Researcher: A phenylalanine sits amid the strands and loops of this site on HypC, a bacterial hydrogenase maturation protein.

The target sequence is: MCLAVPGKLIEKKENTGVVELMGVKREVSLILCPSASVNDYVLVHAGFVIDVVDEEAALATIKLLQELEEKNAEHHFAN

The starting nanobody, numbered sequentially rather than by an antibody scheme, is: QVQLVESGGGLVQAGDSLRLSCAASGREFDFDLEGWFRQALGKEREFVAVIIVDGGPKYYTDSVKGRFTISRDNAKNTVYLQMNSLKPEDTAVYYCARIGEDEDPDGNPPTFEDYWGQGTQVTVSS

Modelled complex:
């Protein structure tokens, strides 16, 4: 099961959009959440935006993910 | 190819309950999402309640939370919508749908495929 991940909605077309997380972009469906606007932070599950989330909470989560990625790269992660 | 058939709609009074059923046959394609959407006269179709089939999380639009419950009977390949405490604003044609991401093996961006039933009318009088 894929976990829901936060990201920033950077593009929107009718029922689709593009979400960005840490420089990676993914096309998503907005069919569940058509009121989401560009620059909102959203949760994505299985390619669908399931909710618009609080910006402060989303940024905190994204920052934690960035810090984890940086620490893994510094230790030449092989696990 | 999948065919979706809704049933259980009708004319009821505010405060009543209804249960909608959506039976699927001929399923040949994996789905990521299935559930219920509705379209009121003169309005765009909107999501009501869905199940993410891998792992089973359920999501509801805000206006129906606490009143509607989605469920699935895998043996019957049928999804249900239990609608309690109905309000006039719930009046709409209710559609069931199955939606999946169609991933391209050549690495092209994925597209979404959707299959819809023909709909069942729910009318709630005040």
């Amino acid at each position: 099961m894929c976990l829901a991940v936060p990201g920033k909605l950077i593009e929107k077309k009718e029922n689709t959009g593009v979400v960005e997380l840490m420089g990676v972009k993914r096309e998503v469906s907005l069919i569940l959440c058509p009121s989401a606007s560009v620059n909102d932070y959203v949760l994505v599950h299985a390619g669908f935006v399931i909710d618009v989330v609080d910006e402060e909470a989303a940024l905190a989560t994204i920052k934690l993910l960035q810090e984890l990625e940086e620490k893994n790269a510094e230790h030449h992660f092989a696990n | 190819q999948v065919q979706l058939v809704e049933s259980g709609g009708g004319l009821v009074q505010a405060g009543d309950s209804l249960r909608l059923s959506c039976a699927a046959s001929g399923r040949e394609f994996d789905f990521d999402l299935e559930g219920w959407f509705r379209q009121a006269l003169g309005k765009e179709r909107e999501f009501v309640a869905v199940i993410i089939v891998d792992g089973g999380p359920k999501y509801y639009t805000d206006s129906v939370k606490g009143r509607f419950t989605i469920s699935r009977d895998n043996a019957k390949n049928t999804v249900y919508l239990q609608m309690n405490s109905l309000k006039p604003e719930d009046t709409a044609v209710y559609y069931c749908a199955r939606i999946g991401e169609d991933e391209d093996p050549d690495g092209n961006p994925p597209t979404f495929e959707d299959y819809w039933g023909q709909g069942t009318q729910v009318t709630v009088s005040s």

How do they meet?

Modeller: Every structure and outcome here is predicted, not measured. That phenylalanine, the target's Phe48, forms a hydrophobic patch with Ile31, Leu32 and Ile50, near His45. The nanobody covers it with all three CDRs and the framework's Phe37, Phe47 and Trp116.

Researcher: Mutations are all in the nanobody, each candidate built on and compared with the current lead. What are leucine 33 to phenylalanine and tyrosine 59 to phenylalanine likely to do to binding?

Modeller: Likely diminish it. In CDR1, Leu33 rests against the target's Leu32 and Phe48; in CDR2, Tyr59 hydrogen-bonds to its His45. This candidate has no reliable placement, so added bulk or the missing hydroxyl could be responsible.

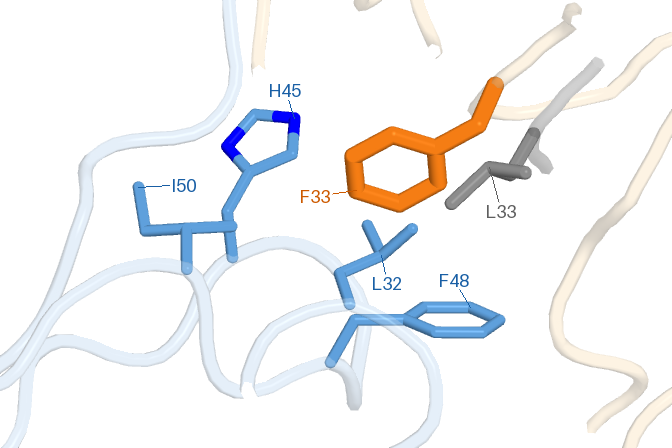
Leucine 33 to phenylalanine near HypC's Leu32 and Phe48, with the old side chain gray, the new one orange and target residues blue. Each close-up shows one of several predicted models, with close polar atoms joined by dashes; some don't hold up in repeat predictions, and the text doesn't count them.

Researcher: Do leucine 33 to phenylalanine, valine 50 to alanine, aspartate 54 to tyrosine and tyrosine 59 to asparagine improve predicted binding?

Modeller: No, a large regression, with no dependable complex. Shortening CDR2's Val50 and Tyr59 may uncover the target's Leu32 and Ile50, respectively.

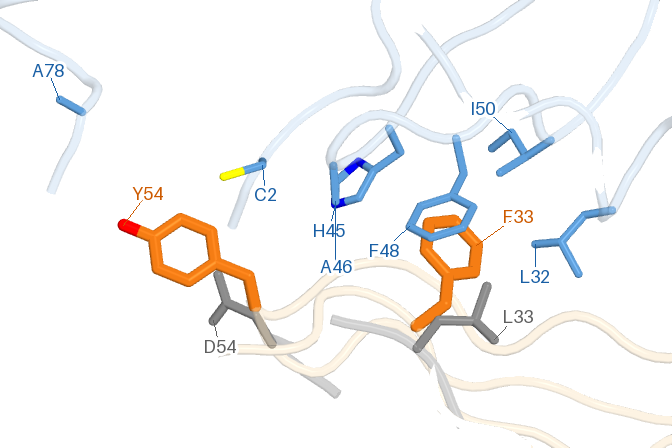
Leucine 33 to phenylalanine and aspartate 54 to tyrosine near HypC's Leu32, His45 and Phe48.

Researcher: Choose one label for isoleucine 52 to phenylalanine, valine 53 to isoleucine and aspartate 114 to glutamate: beneficial, detrimental or neutral.

Modeller: Beneficial, by prediction; this becomes the current lead. CDR2's Ile52 only grazes the target's His45 and Ala46, whereas Phe52 lies against both, plus Leu32, Phe48 and Ile50, plausibly filling a hydrophobic gap. CDR3's longer Glu114 reaches the target's Ile31, and the nanobody's Asp54 now hydrogen-bonds to His45. Ile53 makes no lasting contact.

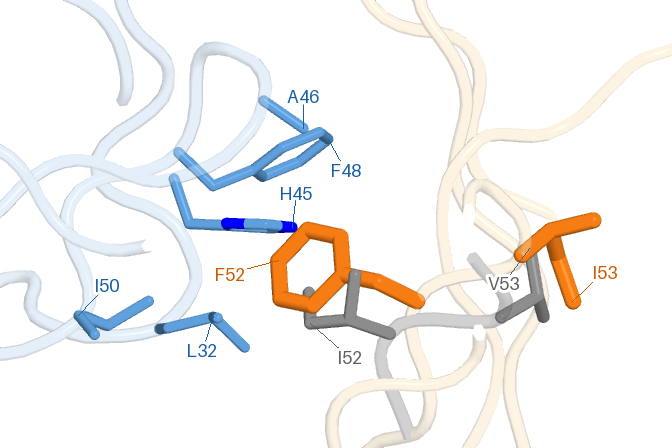
Isoleucine 52 to phenylalanine and valine 53 to isoleucine near HypC's His45, Ala46 and Phe48.

Researcher: In the model, do aspartate 32 to tyrosine, leucine 33 to glutamine and phenylalanine 112 to valine tighten or loosen the complex?

Modeller: They loosen it greatly, leaving its arrangement uncertain. All three original residues touch the target's Phe48, and CDR3's Phe112 also spans its Thr16, Val28 and Ser29. A small valine probably cannot cover that surface.

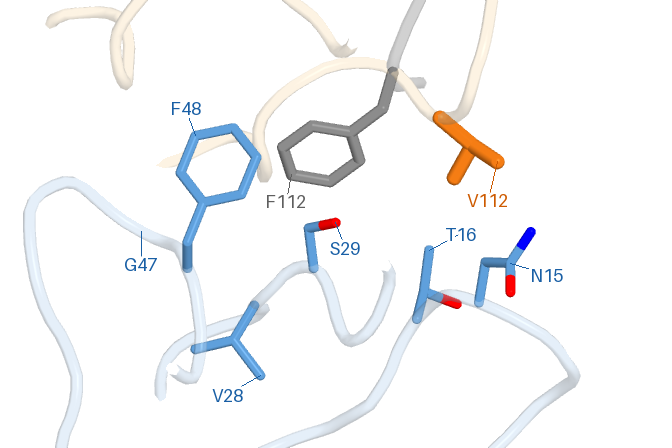
Phenylalanine 112 to valine near HypC's Thr16, Val28, Ser29 and Phe48.

Researcher: With leucine 33 to glycine, phenylalanine 52 to glutamate and phenylalanine 112 to tryptophan, is predicted affinity gained or lost?

Modeller: Much is lost, and no trustworthy pose emerges. Around the target's Phe48, this removes a side chain, introduces a charge and enlarges a ring; any could disrupt the fit.

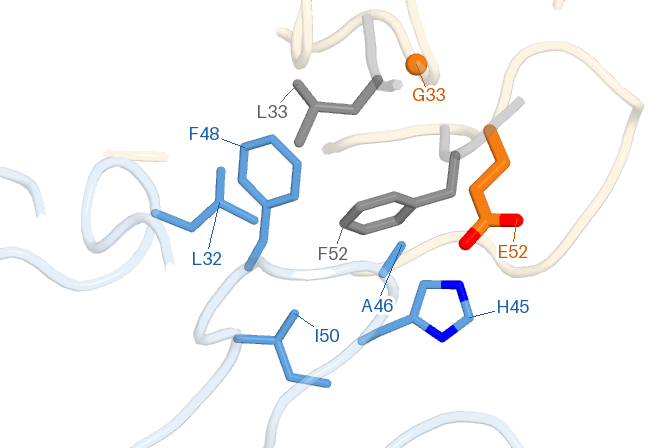
Phenylalanine 52 to glutamate and leucine 33 to glycine, overlaid on the earlier pose near HypC's Leu32 and Phe48.

Researcher: Are leucine 33 to proline, phenylalanine 52 to leucine and proline 110 to histidine predicted to improve on the current lead?

Modeller: No, a long step backward, without a settled pose. Proline may distort the backbone facing the target's Leu32, and leucine lacks Phe52's broad face. CDR3's Pro110 only brushes the target's Glu27.

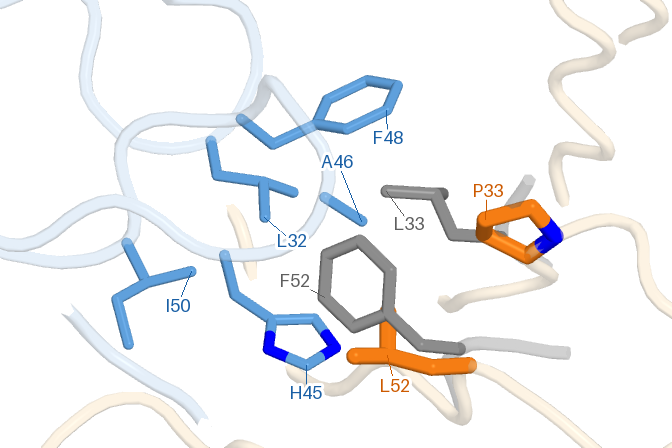
Phenylalanine 52 to leucine and leucine 33 to proline, overlaid on the earlier pose near HypC's Leu32 and Phe48.

Researcher: What are isoleucine 99 to valine and proline 109 to serine likely to do?

Modeller: Likely nothing, so the current lead stays. In CDR3, Val99 gives up the target's Ile31 but keeps Phe48, and Ser109 drops a faint touch on its Glu27. Both lost contacts seem dispensable.

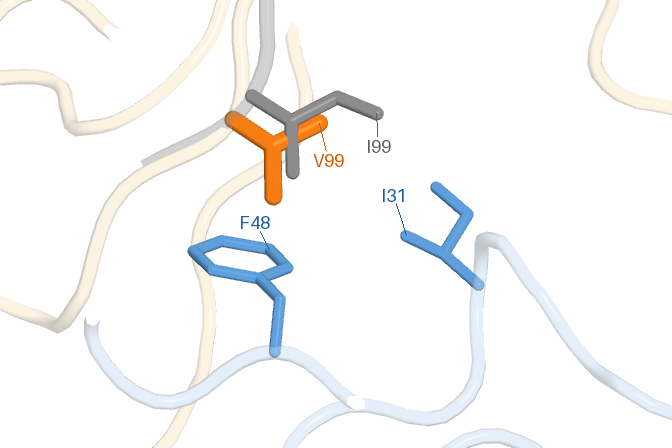
Isoleucine 99 to valine near HypC's Ile31 and Phe48.

Researcher: Do leucine 33 to alanine, aspartate 54 to glutamate and proline 110 to threonine improve modelled binding?

Modeller: No, a regression. Ala33 falls short of the target's Leu32 and Phe48, Glu54 loses the hydrogen bond to its His45, and Thr110 makes no stable contact. The first two losses are plausible causes.

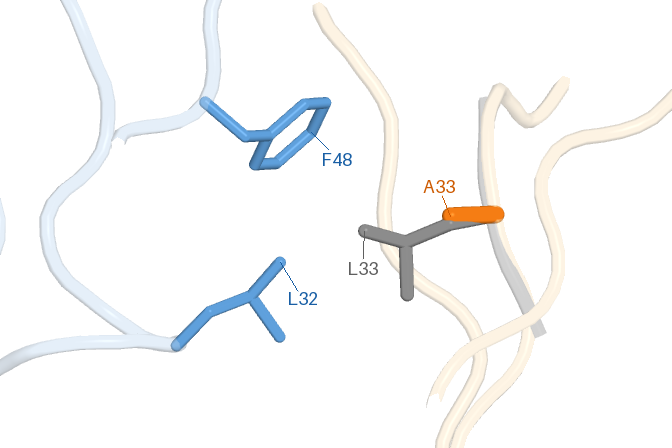
Leucine 33 to alanine near HypC's Leu32 and Phe48.

Researcher: Which label fits glycine 55 to aspartate with isoleucine 99 to valine?

Modeller: Beneficial in the prediction, and both carry forward. Where glycine makes no contact, CDR2's Asp55 takes over from Asp54 in hydrogen-bonding to the target's His45. Val99 again keeps only Phe48, and its earlier neutral showing suggests a better-placed carboxylate explains the gain.

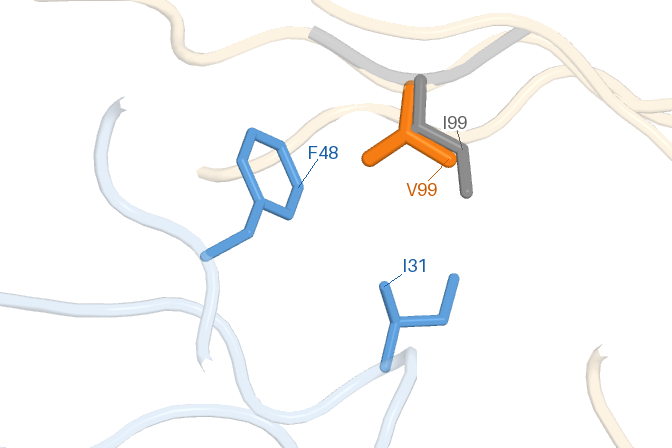
Isoleucine 99 to valine beside HypC's Ile31 and Phe48.

Researcher: Do leucine 33 to phenylalanine and phenylalanine 52 to serine tighten or loosen the modelled complex?

Modeller: They loosen it. Phe33 adds contact with the target's His45, but Ser52 scarcely reaches that residue and abandons Ala46, Phe48 and Ile50. The hydrogen bond to His45 passes from Asp55 to Tyr59. A ring at 33 apparently cannot replace one at 52.

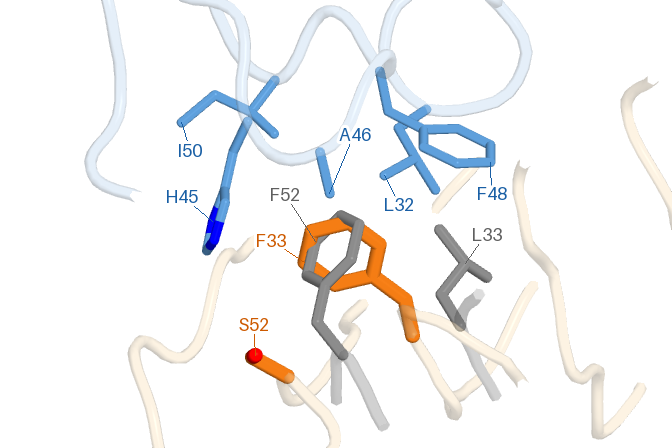
Leucine 33 to phenylalanine and phenylalanine 52 to serine near HypC's His45, Phe48 and Ile50.

Researcher: Do aspartate 32 to tyrosine, aspartate 55 to methionine, proline 57 to arginine and glutamate 114 to tryptophan gain or lose predicted affinity?

Modeller: They lose heavily, with no credible placement. Methionine cannot reproduce Asp55's hydrogen bond to the target's His45, and the bulkier newcomers may crowd the interface.

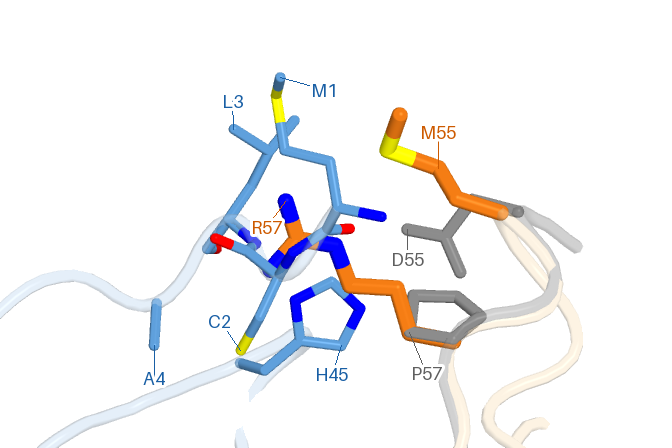
Aspartate 55 to methionine and proline 57 to arginine, overlaid on the earlier pose near HypC's Ala4 and His45.

Researcher: Are tyrosine 59 to tryptophan, proline 110 to serine and glutamate 114 to glycine a predicted improvement?

Modeller: No, a step backward. Trp59 keeps the target's Ile50 but loses His45, while Ser110 and Gly114 let go of its Glu27 and Ile31. These losses around the rim probably add up.

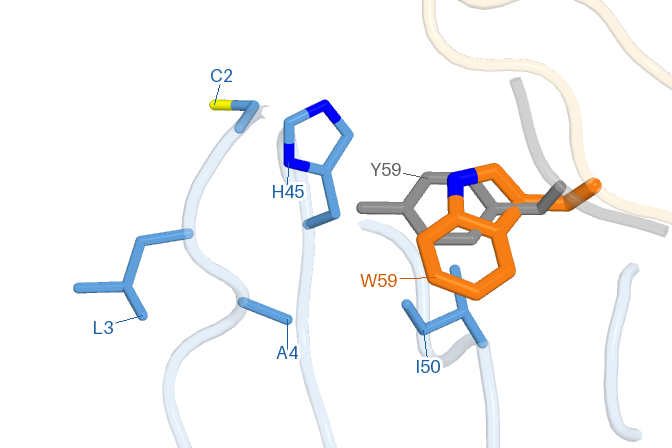
Tyrosine 59 to tryptophan near HypC's His45 and Ile50.

Researcher: What are valine 50 to glutamate and phenylalanine 112 to tyrosine likely to do?

Modeller: Likely diminish binding sharply; the pose becomes unreliable. Val50 meets the target's Leu32 and Phe112 its Val28 and Phe48, so a charge or hydroxyl could end up buried without a partner.

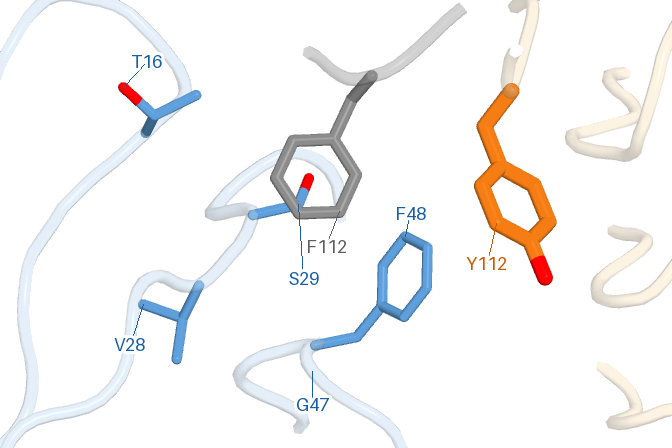
Phenylalanine 112 to tyrosine, overlaid on the earlier pose near HypC's Val28 and Phe48.

Researcher: Do tyrosine 59 to phenylalanine and phenylalanine 112 to lysine improve computed binding?

Modeller: No, a regression. Phe59 retains the target's His45 and Ile50, whereas Lys112 keeps Ser29 and Phe48 but loses Thr16 and Val28. That points toward the narrow, charged lysine, without isolating it.

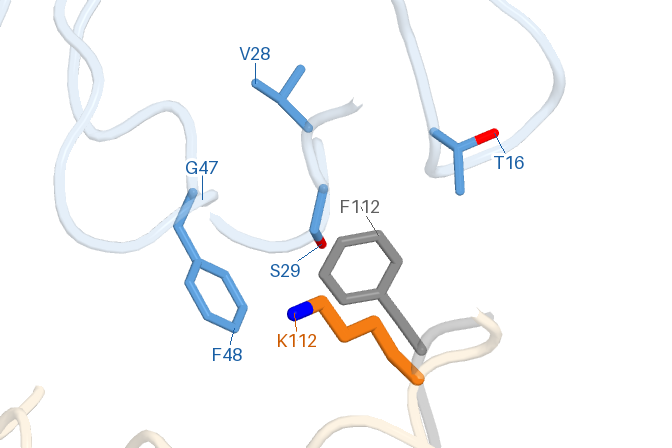
Phenylalanine 112 to lysine near HypC's Thr16, Val28, Ser29 and Phe48.

Researcher: How would you label valine 50 to phenylalanine with phenylalanine 52 to leucine?

Modeller: Strongly detrimental in the model, which finds no convincing complex. A ring may not fit where Val50 meets the target's Leu32, and Leu52 probably covers His45 and Phe48 less fully.

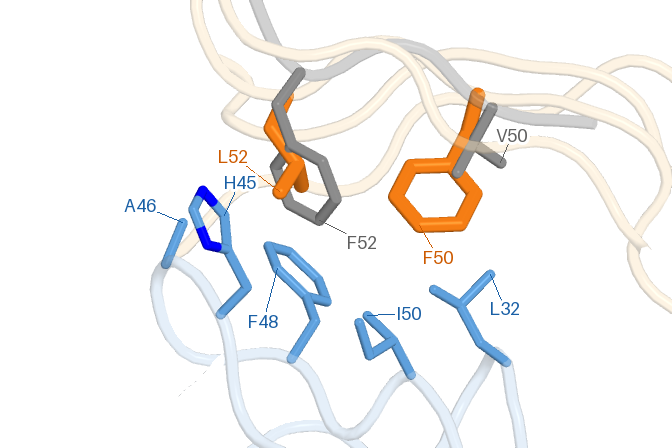
Phenylalanine 52 to leucine and valine 50 to phenylalanine near HypC's Leu32, His45 and Phe48.

Researcher: Do proline 57 to valine, glutamate 101 to glutamine, proline 109 to serine and threonine 111 to isoleucine tighten or loosen the modelled complex?

Modeller: They tighten it, and this becomes the current lead. CDR2's Val57 turns a glancing touch on the target's His45 into real contact, and Tyr59 hydrogen-bonds there again. CDR3's previously unengaged position 101 now hydrogen-bonds to the target's Ala46 backbone, perhaps because an amide can donate where a carboxylate cannot. Ser109 and Ile111 make little or no contact.

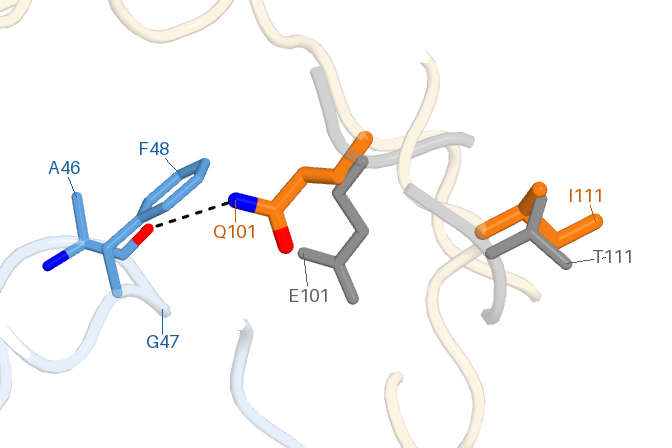
Glutamate 101 to glutamine and threonine 111 to isoleucine near HypC's Ala46, Gly47 and Phe48.

Researcher: Do aspartate 32 to methionine and asparagine 108 to histidine gain or lose predicted affinity?

Modeller: Neither, so they are dropped. Met32 touches the target's Phe48 as aspartate does, and His108 sheds a marginal contact with its Glu27. Gln101's hydrogen bond disappears too; the contacts don't explain why that costs nothing overall.

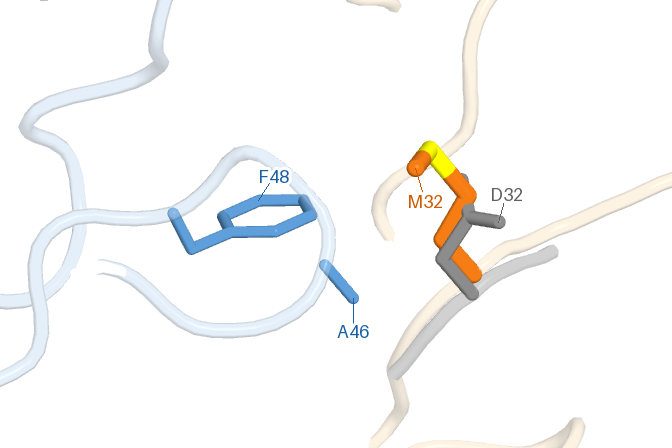
Aspartate 32 to methionine near HypC's Ala46 and Phe48.

Researcher: Are phenylalanine 52 to methionine, valine 99 to threonine and glutamate 114 to histidine predicted to beat the current lead?

Modeller: No, a step backward. Met52 holds the target's His45 and Phe48 but loses Ala46 and Ile50, again suggesting the ring matters. Thr99 and His114 keep their contacts, though threonine brings a hydroxyl to a greasy spot.

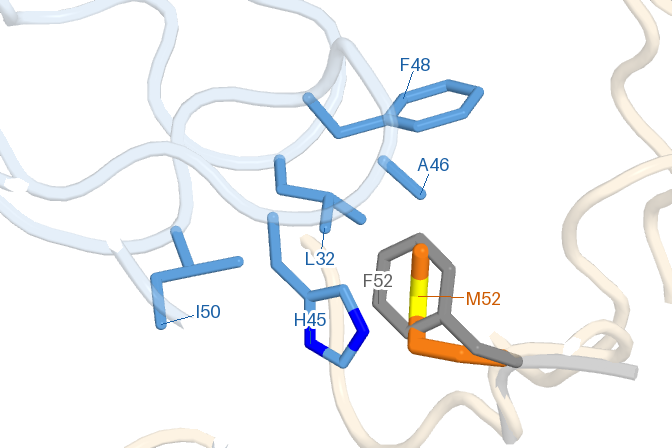
Phenylalanine 52 to methionine near HypC's His45, Ala46, Phe48 and Ile50.

Researcher: What are phenylalanine 29 to glutamate and proline 110 to threonine likely to do?

Modeller: Likely enhance binding, and both are kept. Pro110 merely leans on the target's Glu27; Thr110 adds side-chain and backbone hydrogen bonds, which proline cannot donate. Glu114 gains one to the target's Asn15, while Phe52 slips off Ile50. CDR1's position 29 makes no lasting contact either way. Thr110 is the plausible contributor, but it fails to engage alongside Ala33 and Glu54, so context seems to matter.

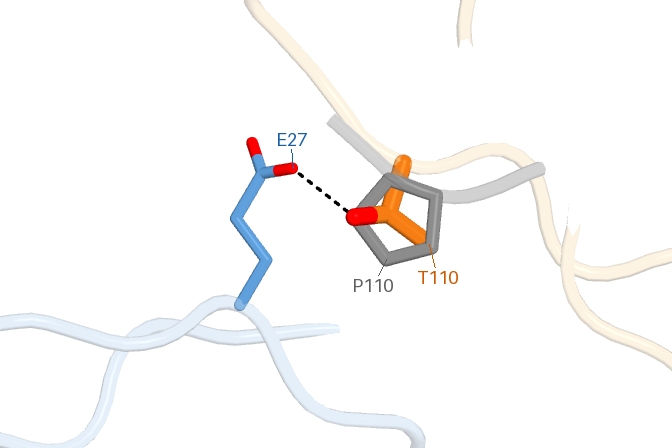
Proline 110 to threonine beside HypC's Glu27.

Researcher: Which design is best overall?

Modeller: That last candidate, predicted to bind far better than the start, with a confidently modelled interface: QVQLVESGGGLVQAGDSLRLSCAASGREEDFDLEGWFRQALGKEREFVAVIFIDDGVKYYTDSVKGRFTISRDNAKNTVYLQMNSLKPEDTAVYYCARVGQDEDPDGNSTIFEEYWGQGTQVTVSS

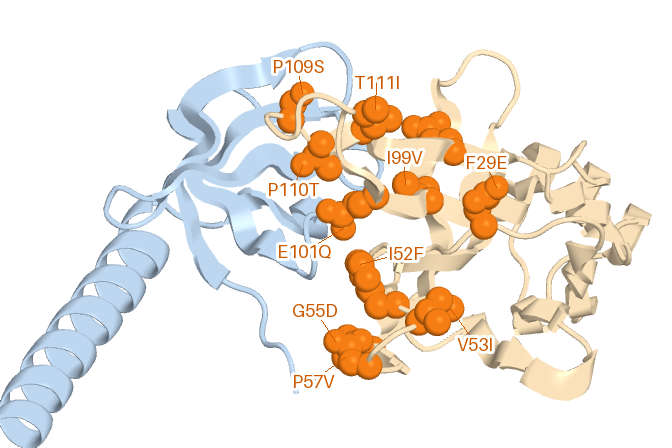
The final complex, with HypC pale blue, the nanobody pale orange and side chains differing from the start as orange spheres.

Researcher: What does this target want from a binder?

Modeller: The predictions favor a snug hydrophobic core around HypC's Ile31, Leu32 and Phe48: phenylalanines at nanobody positions 52 and 112, aliphatic Leu33, Val50 and valine or isoleucine at 99, backed by the framework aromatics. At the rim they favor hydrogen-bond partners: Asp55 and Tyr59 for the target's His45, with Val57 alongside, Gln101 for its Ala46 backbone, Thr110 for Glu27 and Glu114 for Asn15. They disfavor shrinking, enlarging or charging the core at 33, 50, 52 and 112, though every candidate changes several residues, so each individual preference remains an inference.